Client: The target is a DUF2703 domain-containing protein from Chloroflexota.

Target sequence: MDIVVYMSPSCDHTDEILQLMEECLAECGVTTGYQTVETRDFEDAKEKKSLGCPTIRTNGVDIEYGPQEPEEYTSGCRYYNTLDGWKPMPPKNLIIGGIKRAQEKL

Starting nanobody, numbered sequentially: QVQLVESGGGLVQPGGSLRLSCAASGFTFSDYTMNWYRQVPGQGLEWVTSILVKGTPLYADSVKGRFTVSRDNPKSTVSLQMNSLKPEDTGVYYCMALKRGSIGPNHWGQGTQVTVSS

Predicted complex (target, then binder):
């Protein structure tokens, strides 16, 4: 199972993203860790296919869009629609859901 | 050379307490989430507790309120205080280290036996 987190230097909540990932990994019993990938600018984000900061993929599948993700790449902030409104971080349940789907297909 | 060494296991009666310790060497301890897993006889590995890079503790529901995890970064140690022990807590307890934001190799200790029996 591969977990990749795309982040940008312009994203000023990187530590909060990493803390959220640590929480989700622990609660899902993931022992293999996760990779971080930096997207420095728009061209770098386009090459790496980042949908903004943060973009999280489990086995190459975006945790929000699944296999039908858009092709609109950016190094900017990515907002997630949550029960508490739009936030620049995914809700914890979305990350856990992505991890659990990847664990079931192993 | 990376090394994790658990200690403090033993035989204790139900309702008793034990304190586990994990001593780490060979890596930058403060960059790692430290984890406790246990292997219960006849079952696979079970996550017990974690202490995150910034010191936030997390607990499995089965141990909440009974177990307390802590870390001492200057001494490169993790401790697990286990109170109100039950027979269900019997198992081999492993310390495991994961580097924040990396696929780098996870590190496992050799384990320490905890037996809760009357």
């Amino acid at each position: 199972m591969d977990i990749v987190v795309y982040m940008s230097p312009s994203c000023d909540h990187t530590d909060e993203i990493l803390q959220l990932m640590e929480e989700c990994l622990a609660e899902c019993g993931v022992t293999t860790g996760y990779q971080t990938v930096e997207t420095r600018d728009f061209e770098d984000a386009k090459e790496k296919k980042s949908l903004g900061c943060p973009t999280i993929r489990t086995n190459g599948v975006d945790i929000e869009y699944g296999p039908q993700e858009p092709e609109e790449y950016t190094s900017g902030c990515r907002y997630y629609n949550t029960l508490d409104g739009w936030k620049p971080m995914p809700p914890k349940n979305l990350i856990i859901g992505g991890i659990k789907r990847a664990q079931e297909k192993l | 050379q990376v090394q994790l060494v658990e200690s403090g296991g033993g035989l204790v009666q139900p309702g008793g307490s034990l304190r586990l310790s994990c001593a780490a060497s060979g890596f930058t301890f403060s960059d790692y989430t430290m984890n406790w897993y246990r292997q219960v006889p006849g079952q696979g590995l079970e996550w017990v507790t974690s202490i995150l890079v910034k010191g936030t503790p997390l607990y499995a529901d089965s141990v909440k309120g009974r177990f307390t995890v802590s870390r001492d970064n200057p001494k490169s140690t993790v401790s697990l205080q286990m109170n109100s022990l039950k027979p269900e807590d019997t198992g081999v307890y492993y310390c495991m280290a994961l580097k924040r934001g990396s696929i780098g190799p996870n590190h496992w200790g050799q384990g320490t036996q905890v037996t809760v029996s009357s």

Consultant: All structures here are computed, as is every verdict on whether a change strengthens, weakens or maintains binding.

Client: What happens if the nanobody's arginine 100 goes to lysine and isoleucine 103 to threonine?

Consultant: The predicted effect is strongly negative. In the starting CDR3 loop, Arg100 forms salt bridges with the target's Asp15 and Glu22 and lies against Leu18. Ile103 pairs backbones with the target's Tyr34 and packs against it and Gln35. The mutant has no reliable placement. Lysine keeps the charge, but may not span both acids as arginine's broad tip does.

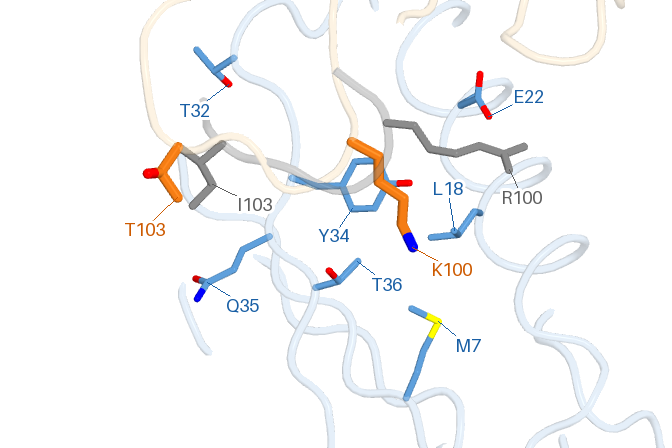
Arginine 100 to lysine and isoleucine 103 to threonine, overlaid on the earlier pose near target Glu22 and Tyr34, with old side chains gray, new ones orange and target residues blue. Only one of the repeated predictions is pictured each time, with dashes for its possible hydrogen bonds; a bond that most other predictions lack is treated as absent in the text.

Client: And serine 102 to valine with isoleucine 103 to histidine?

Consultant: This is predicted to be neutral, so the starting design stays. Both positions keep their backbone hydrogen bonds to the target's Tyr34, while His103 trades the old packing for packing and a hydrogen bond at target Thr32. Binder Gly101 gains backbone pairing with target Thr36, but binder Thr33 and Val53 let go of target Glu22. Gains and losses may cancel.

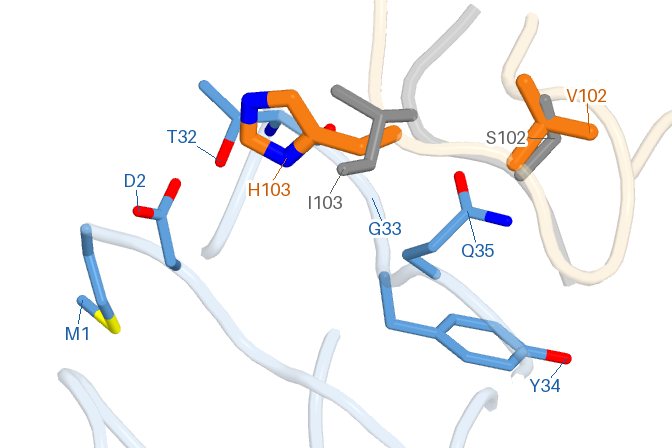
Serine 102 to valine and isoleucine 103 to histidine, beside target Thr32, Tyr34 and Gln35.

Client: What about leucine 52 to phenylalanine and glycine 101 to asparagine?

Consultant: That mutant scores far below the start. Leu52, in CDR2, rests on the target helix at Gln19 and Glu22, and Gly101's backbone bonds to target Tyr34 and Thr36. No dependable complex emerges afterwards. Both replacements are bulkier, so either could crowd a close fit.

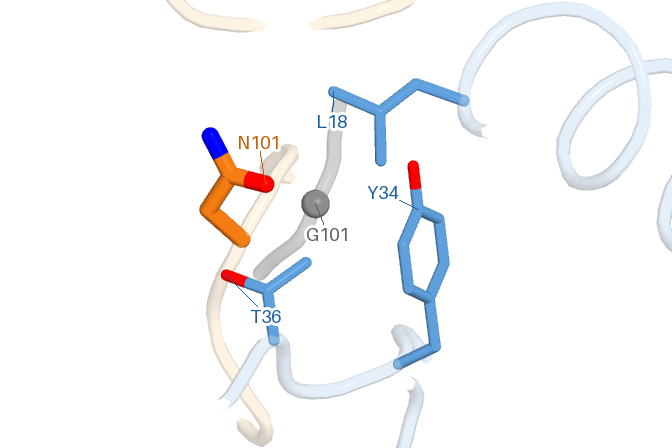
Glycine 101 to asparagine, near target Leu18, Tyr34 and Thr36.

Client: How does valine 53 to tyrosine fare with leucine 98 to isoleucine?

Consultant: It is predicted to bind much worse. Val53 originally touches the target's Glu22 and hydrogen-bonds to it through its backbone, while Leu98 sits against target Thr31. The mutant's position is uncertain. A large ring at 53 or earlier branching at 98 might disturb the fit.

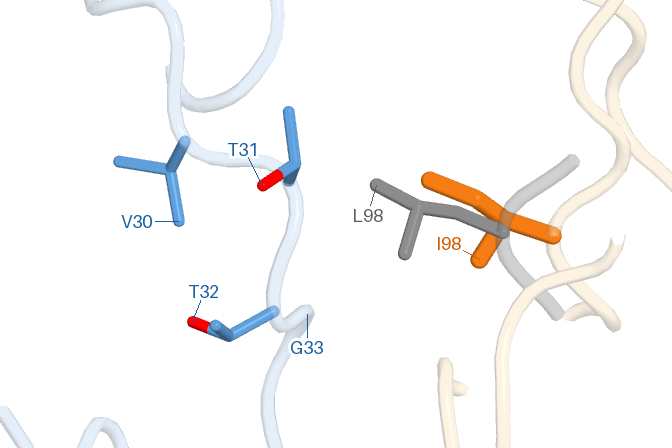
Leucine 98 to isoleucine, beside target Thr31 and Thr32.

Client: Suppose glycine 101 goes to valine and isoleucine 103 to tyrosine?

Consultant: The pair is predicted to be highly deleterious. Val101 only grazes the target's Leu18 and Tyr34, and Tyr103 only brushes Tyr34, so the backbone bonds from both positions are gone. Glycine may be needed at 101 to let the loop lie close, although Tyr103 could share the blame.

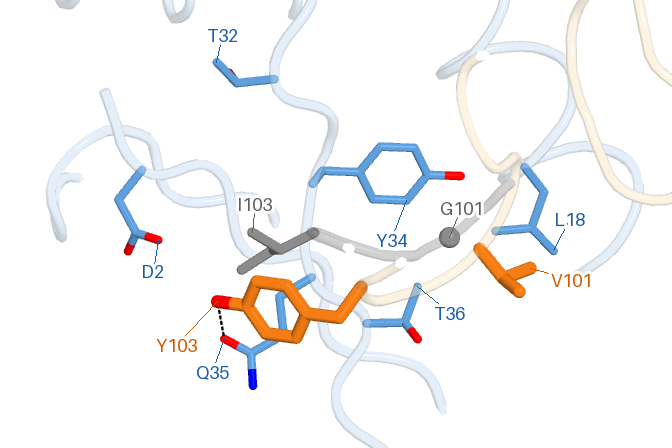
Glycine 101 to valine and isoleucine 103 to tyrosine, near target Leu18 and Tyr34.

Client: What of lysine 54 to tyrosine and leucine 98 to tyrosine?

Consultant: The predicted effect is sharply negative. Lys54 had a salt bridge to the target's Asp15, and Leu98 leaned on target Thr31. With the tyrosines, no convincing arrangement is found. One change removes a charge and the other may overfill the space by Thr31, but their effects can't be separated.

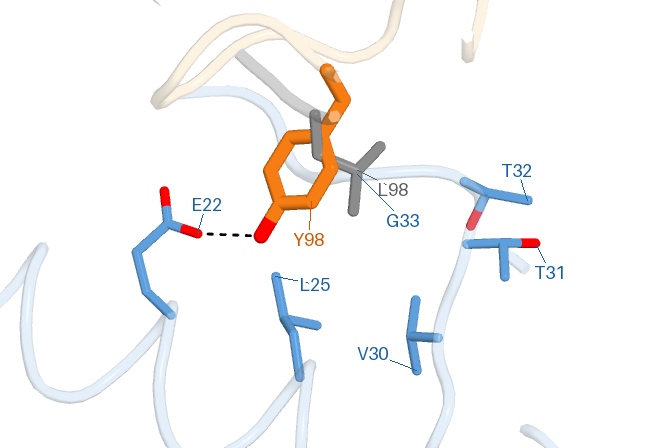
Leucine 98 to tyrosine, among target Val30, Thr31 and Thr32.

Client: And serine 50 to asparagine with arginine 100 to tyrosine?

Consultant: This scores well below the start. Ser50, in CDR2, hardly reaches the target's Ala26, whereas Arg100 bridges target Asp15 and Glu22. The mutant cannot be placed with confidence. Tyrosine offers those acids no positive charge, making it the likelier cause.

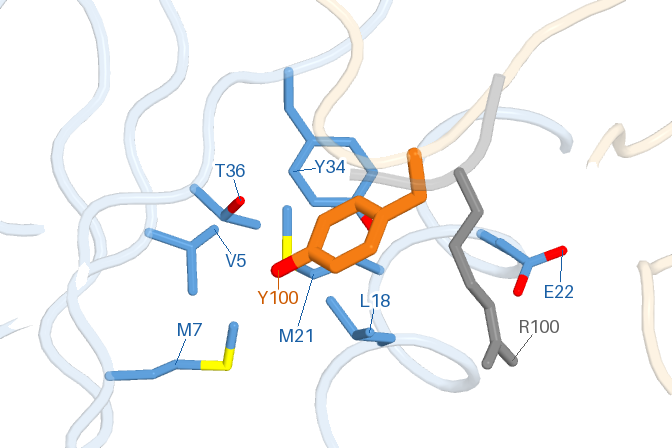
Arginine 100 to tyrosine, superimposed on the earlier pose near target Leu18 and Glu22.

Client: What do serine 30 to threonine and asparagine 106 to glycine do?

Consultant: They are predicted to be beneficial, and this becomes the best design so far. Position 30, in CDR1, has no lasting target contact either way. Asn106 hydrogen-bonded to the backbone of target Thr31, and Gly106 now does so through its own backbone. Binder Gly104 and Leu98 also gain contacts with target Thr32, though Val53 loosens from target Glu22 and Ile103 stops packing on target Tyr34. Glycine plausibly lets CDR3 settle closer, but it isn't tested alone.

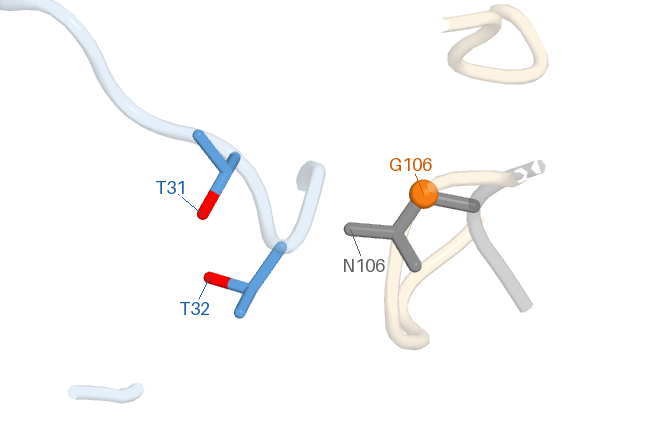
Asparagine 106 to glycine, beside target Thr31 and Thr32.

Client: On that design, what about valine 53 to asparagine and arginine 100 to aspartate?

Consultant: The mutant is predicted to bind far worse. Val53 now only skims the target's Glu22, but Arg100 still pairs with Asp15 and Glu22. Aspartate would bring a negative charge toward that acidic patch, which may explain why no trustworthy pose results.

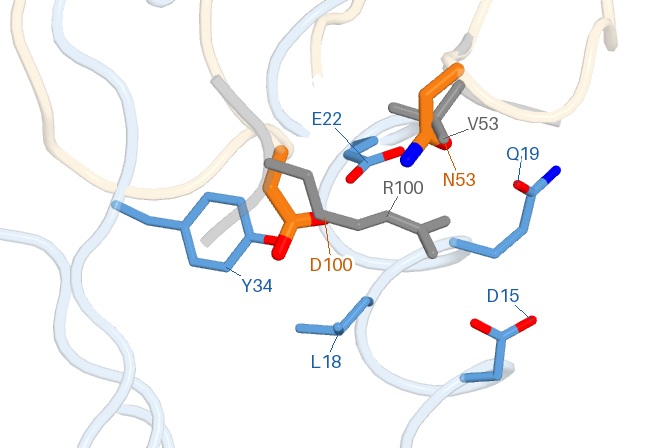
Valine 53 to asparagine and arginine 100 to aspartate, overlaid on the earlier pose by target Asp15 and Glu22.

Client: And arginine 100 to lysine with isoleucine 103 to threonine, in this new background?

Consultant: Again the predicted effect is strongly negative. Arg100's salt bridges and Ile103's contacts with target Tyr34 and Gln35 give way to an uncertain placement. Thr30 and Gly106 evidently don't compensate.

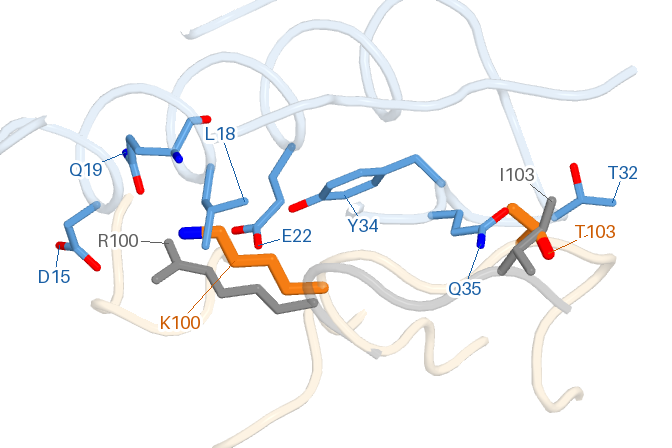
Arginine 100 to lysine and isoleucine 103 to threonine, set on the earlier pose near target Asp15, Glu22 and Tyr34.

Client: How about valine 53 to leucine and arginine 100 to glutamine?

Consultant: It scores far below the best design so far. Gln100 still lies against the target's Leu18 and Glu22, but the salt bridges vanish, and Leu53 makes no consistent contact. Binder Thr56, Leu98 and Gly101 also lose contacts, though Ile103 regains its packing on target Tyr34. This suggests that packing at 100 is insufficient without the charge.

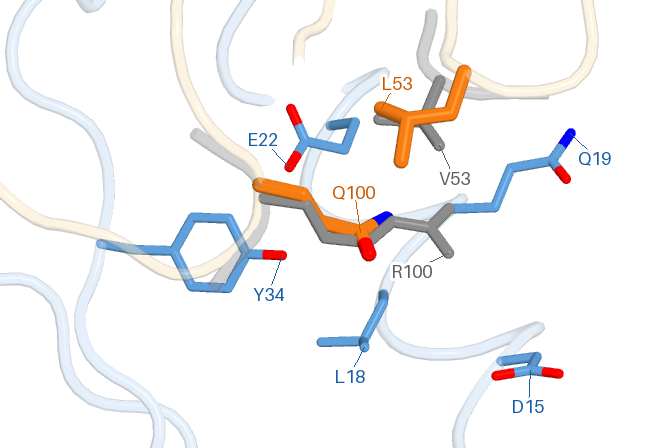
Valine 53 to leucine and arginine 100 to glutamine, near target Asp15, Leu18 and Glu22.

Client: What if threonine 33 goes to asparagine and arginine 100 to lysine?

Consultant: That is predicted to be very deleterious. The binder's Thr33 has only marginal contact with target Glu22, against Arg100's salt bridges, and the mutant finds no settled position. Lysine now fares badly with different partner changes, so charge alone probably isn't enough either.

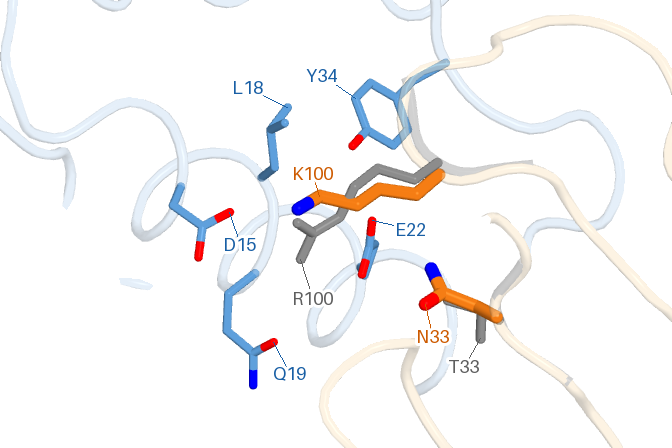
Threonine 33 to asparagine and arginine 100 to lysine, laid over the earlier pose near target Asp15 and Glu22.

Client: And lysine 54 to histidine with leucine 98 to serine?

Consultant: Binding is predicted to be much worse. In this background Lys54 merely brushes the target's Asp15 and Gln19, while Leu98 packs against Thr31 and Thr32. The new complex is too uncertain to read, but serine's small polar side chain would probably forfeit that packing.

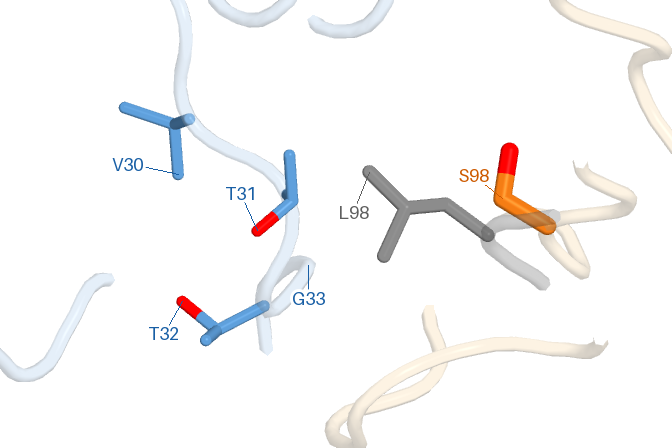
Leucine 98 to serine, next to target Thr31 and Thr32.

Client: What about serine 50 to phenylalanine and lysine 54 to aspartate?

Consultant: The predicted effect is heavily negative. Ser50 only grazes target Ala26, and Lys54 is similarly peripheral, so lost contacts don't explain why the mutant lacks a reliable pose. Phenylalanine might crowd the helix, or aspartate might be repelled by target Asp15.

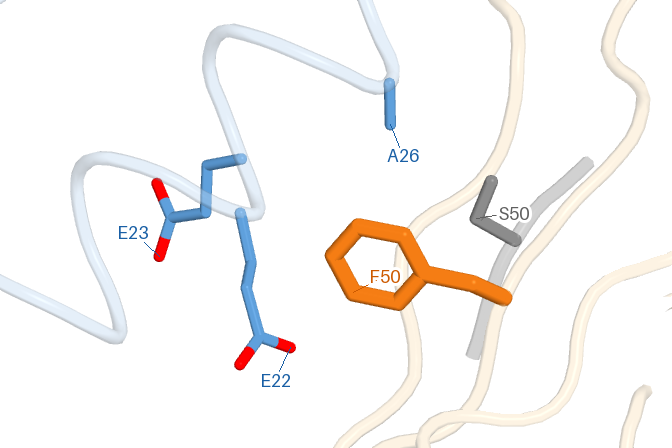
Serine 50 to phenylalanine, facing target Glu22, Glu23 and Ala26.

Client: How do lysine 54 to leucine and isoleucine 103 to leucine fare?

Consultant: This mutant scores above the best design so far and replaces it. Leu54 just skims the target's Gln19, so a positive charge seems dispensable there. Leu103 keeps the backbone bond to target Tyr34 and the packing on Gln35, and adds packing on Tyr34. That fit may help, though the credit could belong to either change.

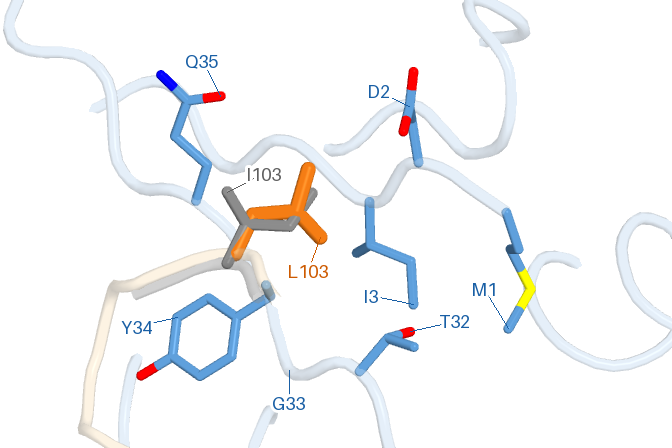
Isoleucine 103 to leucine, beside target Tyr34 and Gln35.

Client: From there, what about serine 102 to valine and leucine 103 to glycine?

Consultant: The predicted effect is positive, and both are carried forward. Each position retains its backbone bond to the target's Tyr34. Gly103 gives up leucine's packing, but its backbone now bonds to target Gln35, as does Gly101's. Binder Gly104 switches its backbone pairing from target Thr32 to Gly33, which Leu98 no longer touches. Backbone fit seems to matter more here than side-chain bulk. Val102 also appeared in a neutral mutant, which points toward the glycine without proving it.

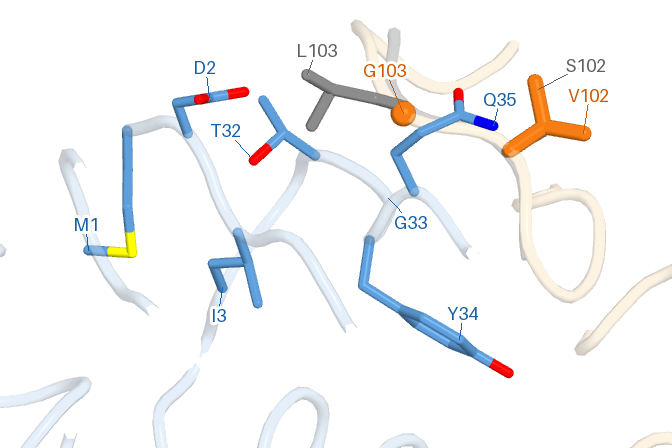
Serine 102 to valine and leucine 103 to glycine, along target Gly33, Tyr34 and Gln35.

Client: And arginine 100 to aspartate with glycine 103 to proline?

Consultant: It is predicted to bind far worse, and is not kept. The nanobody adopts a different pose. Asp100 has no stable contact where arginine held target Asp15 and Glu22, and Pro103 only grazes target Tyr6 and Gln35, losing the bonds to Tyr34 and Gln35. Charge reversal and proline's lack of a backbone NH could both contribute.

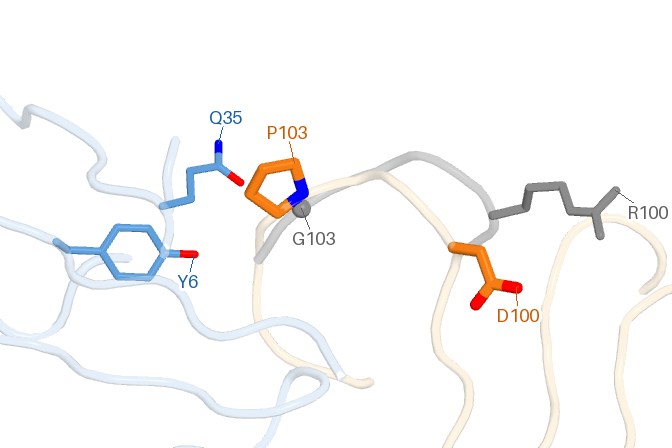
Arginine 100 to aspartate and glycine 103 to proline near target Tyr6 and Gln35, with the old binder laid onto the new pose.

Client: Which design is best overall?

Consultant: The one carrying Thr30, Leu54, Val102, Gly103 and Gly106. It is predicted to bind far better than the start, with a confidently modelled interface.

Final sequence: QVQLVESGGGLVQPGGSLRLSCAASGFTFTDYTMNWYRQVPGQGLEWVTSILVLGTPLYADSVKGRFTVSRDNPKSTVSLQMNSLKPEDTGVYYCMALKRGVGGPGHWGQGTQVTVSS

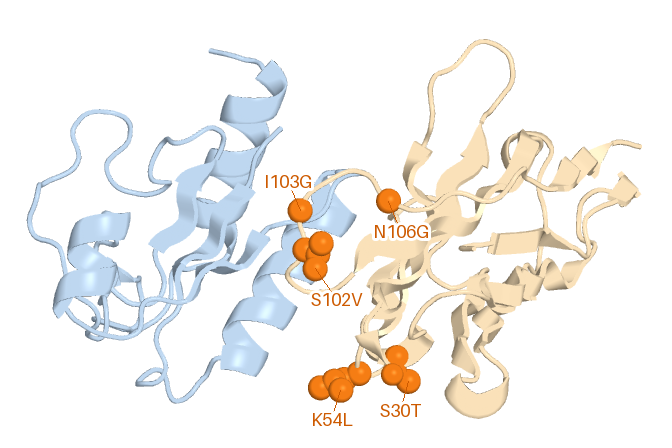
The final complex, with the target pale blue, the binder pale orange and side chains that differ from the start as orange spheres.

Client: So what does this target want from a binder?

Consultant: The predictions favor arginine at 100, bridging the target's Asp15 and Glu22 while resting on Leu18. They also favor a CDR3 whose backbone hydrogen-bonds along target residues 31 to 36, with glycines at 101, 103, 104 and 106 and valine or serine at 102.

Around that, the binder's Tyr37, Met96, Leu98 and Trp108 supply hydrophobic packing on target Thr31. On the target helix, binder Leu52 covers Gln19 and Glu22, Leu58 meets Glu23, Trp47 covers Ala26 and Glu27, and polar Thr56 hydrogen-bonds to Gln19.

The predictions disfavor replacing Arg100, even with lysine, adding a side chain at 101, or exchanging Leu98. Proline at 103 and larger residues at 50, 52 and 53 also look risky. Since every change came in a pair, these preferences remain inferences, best supported for Arg100.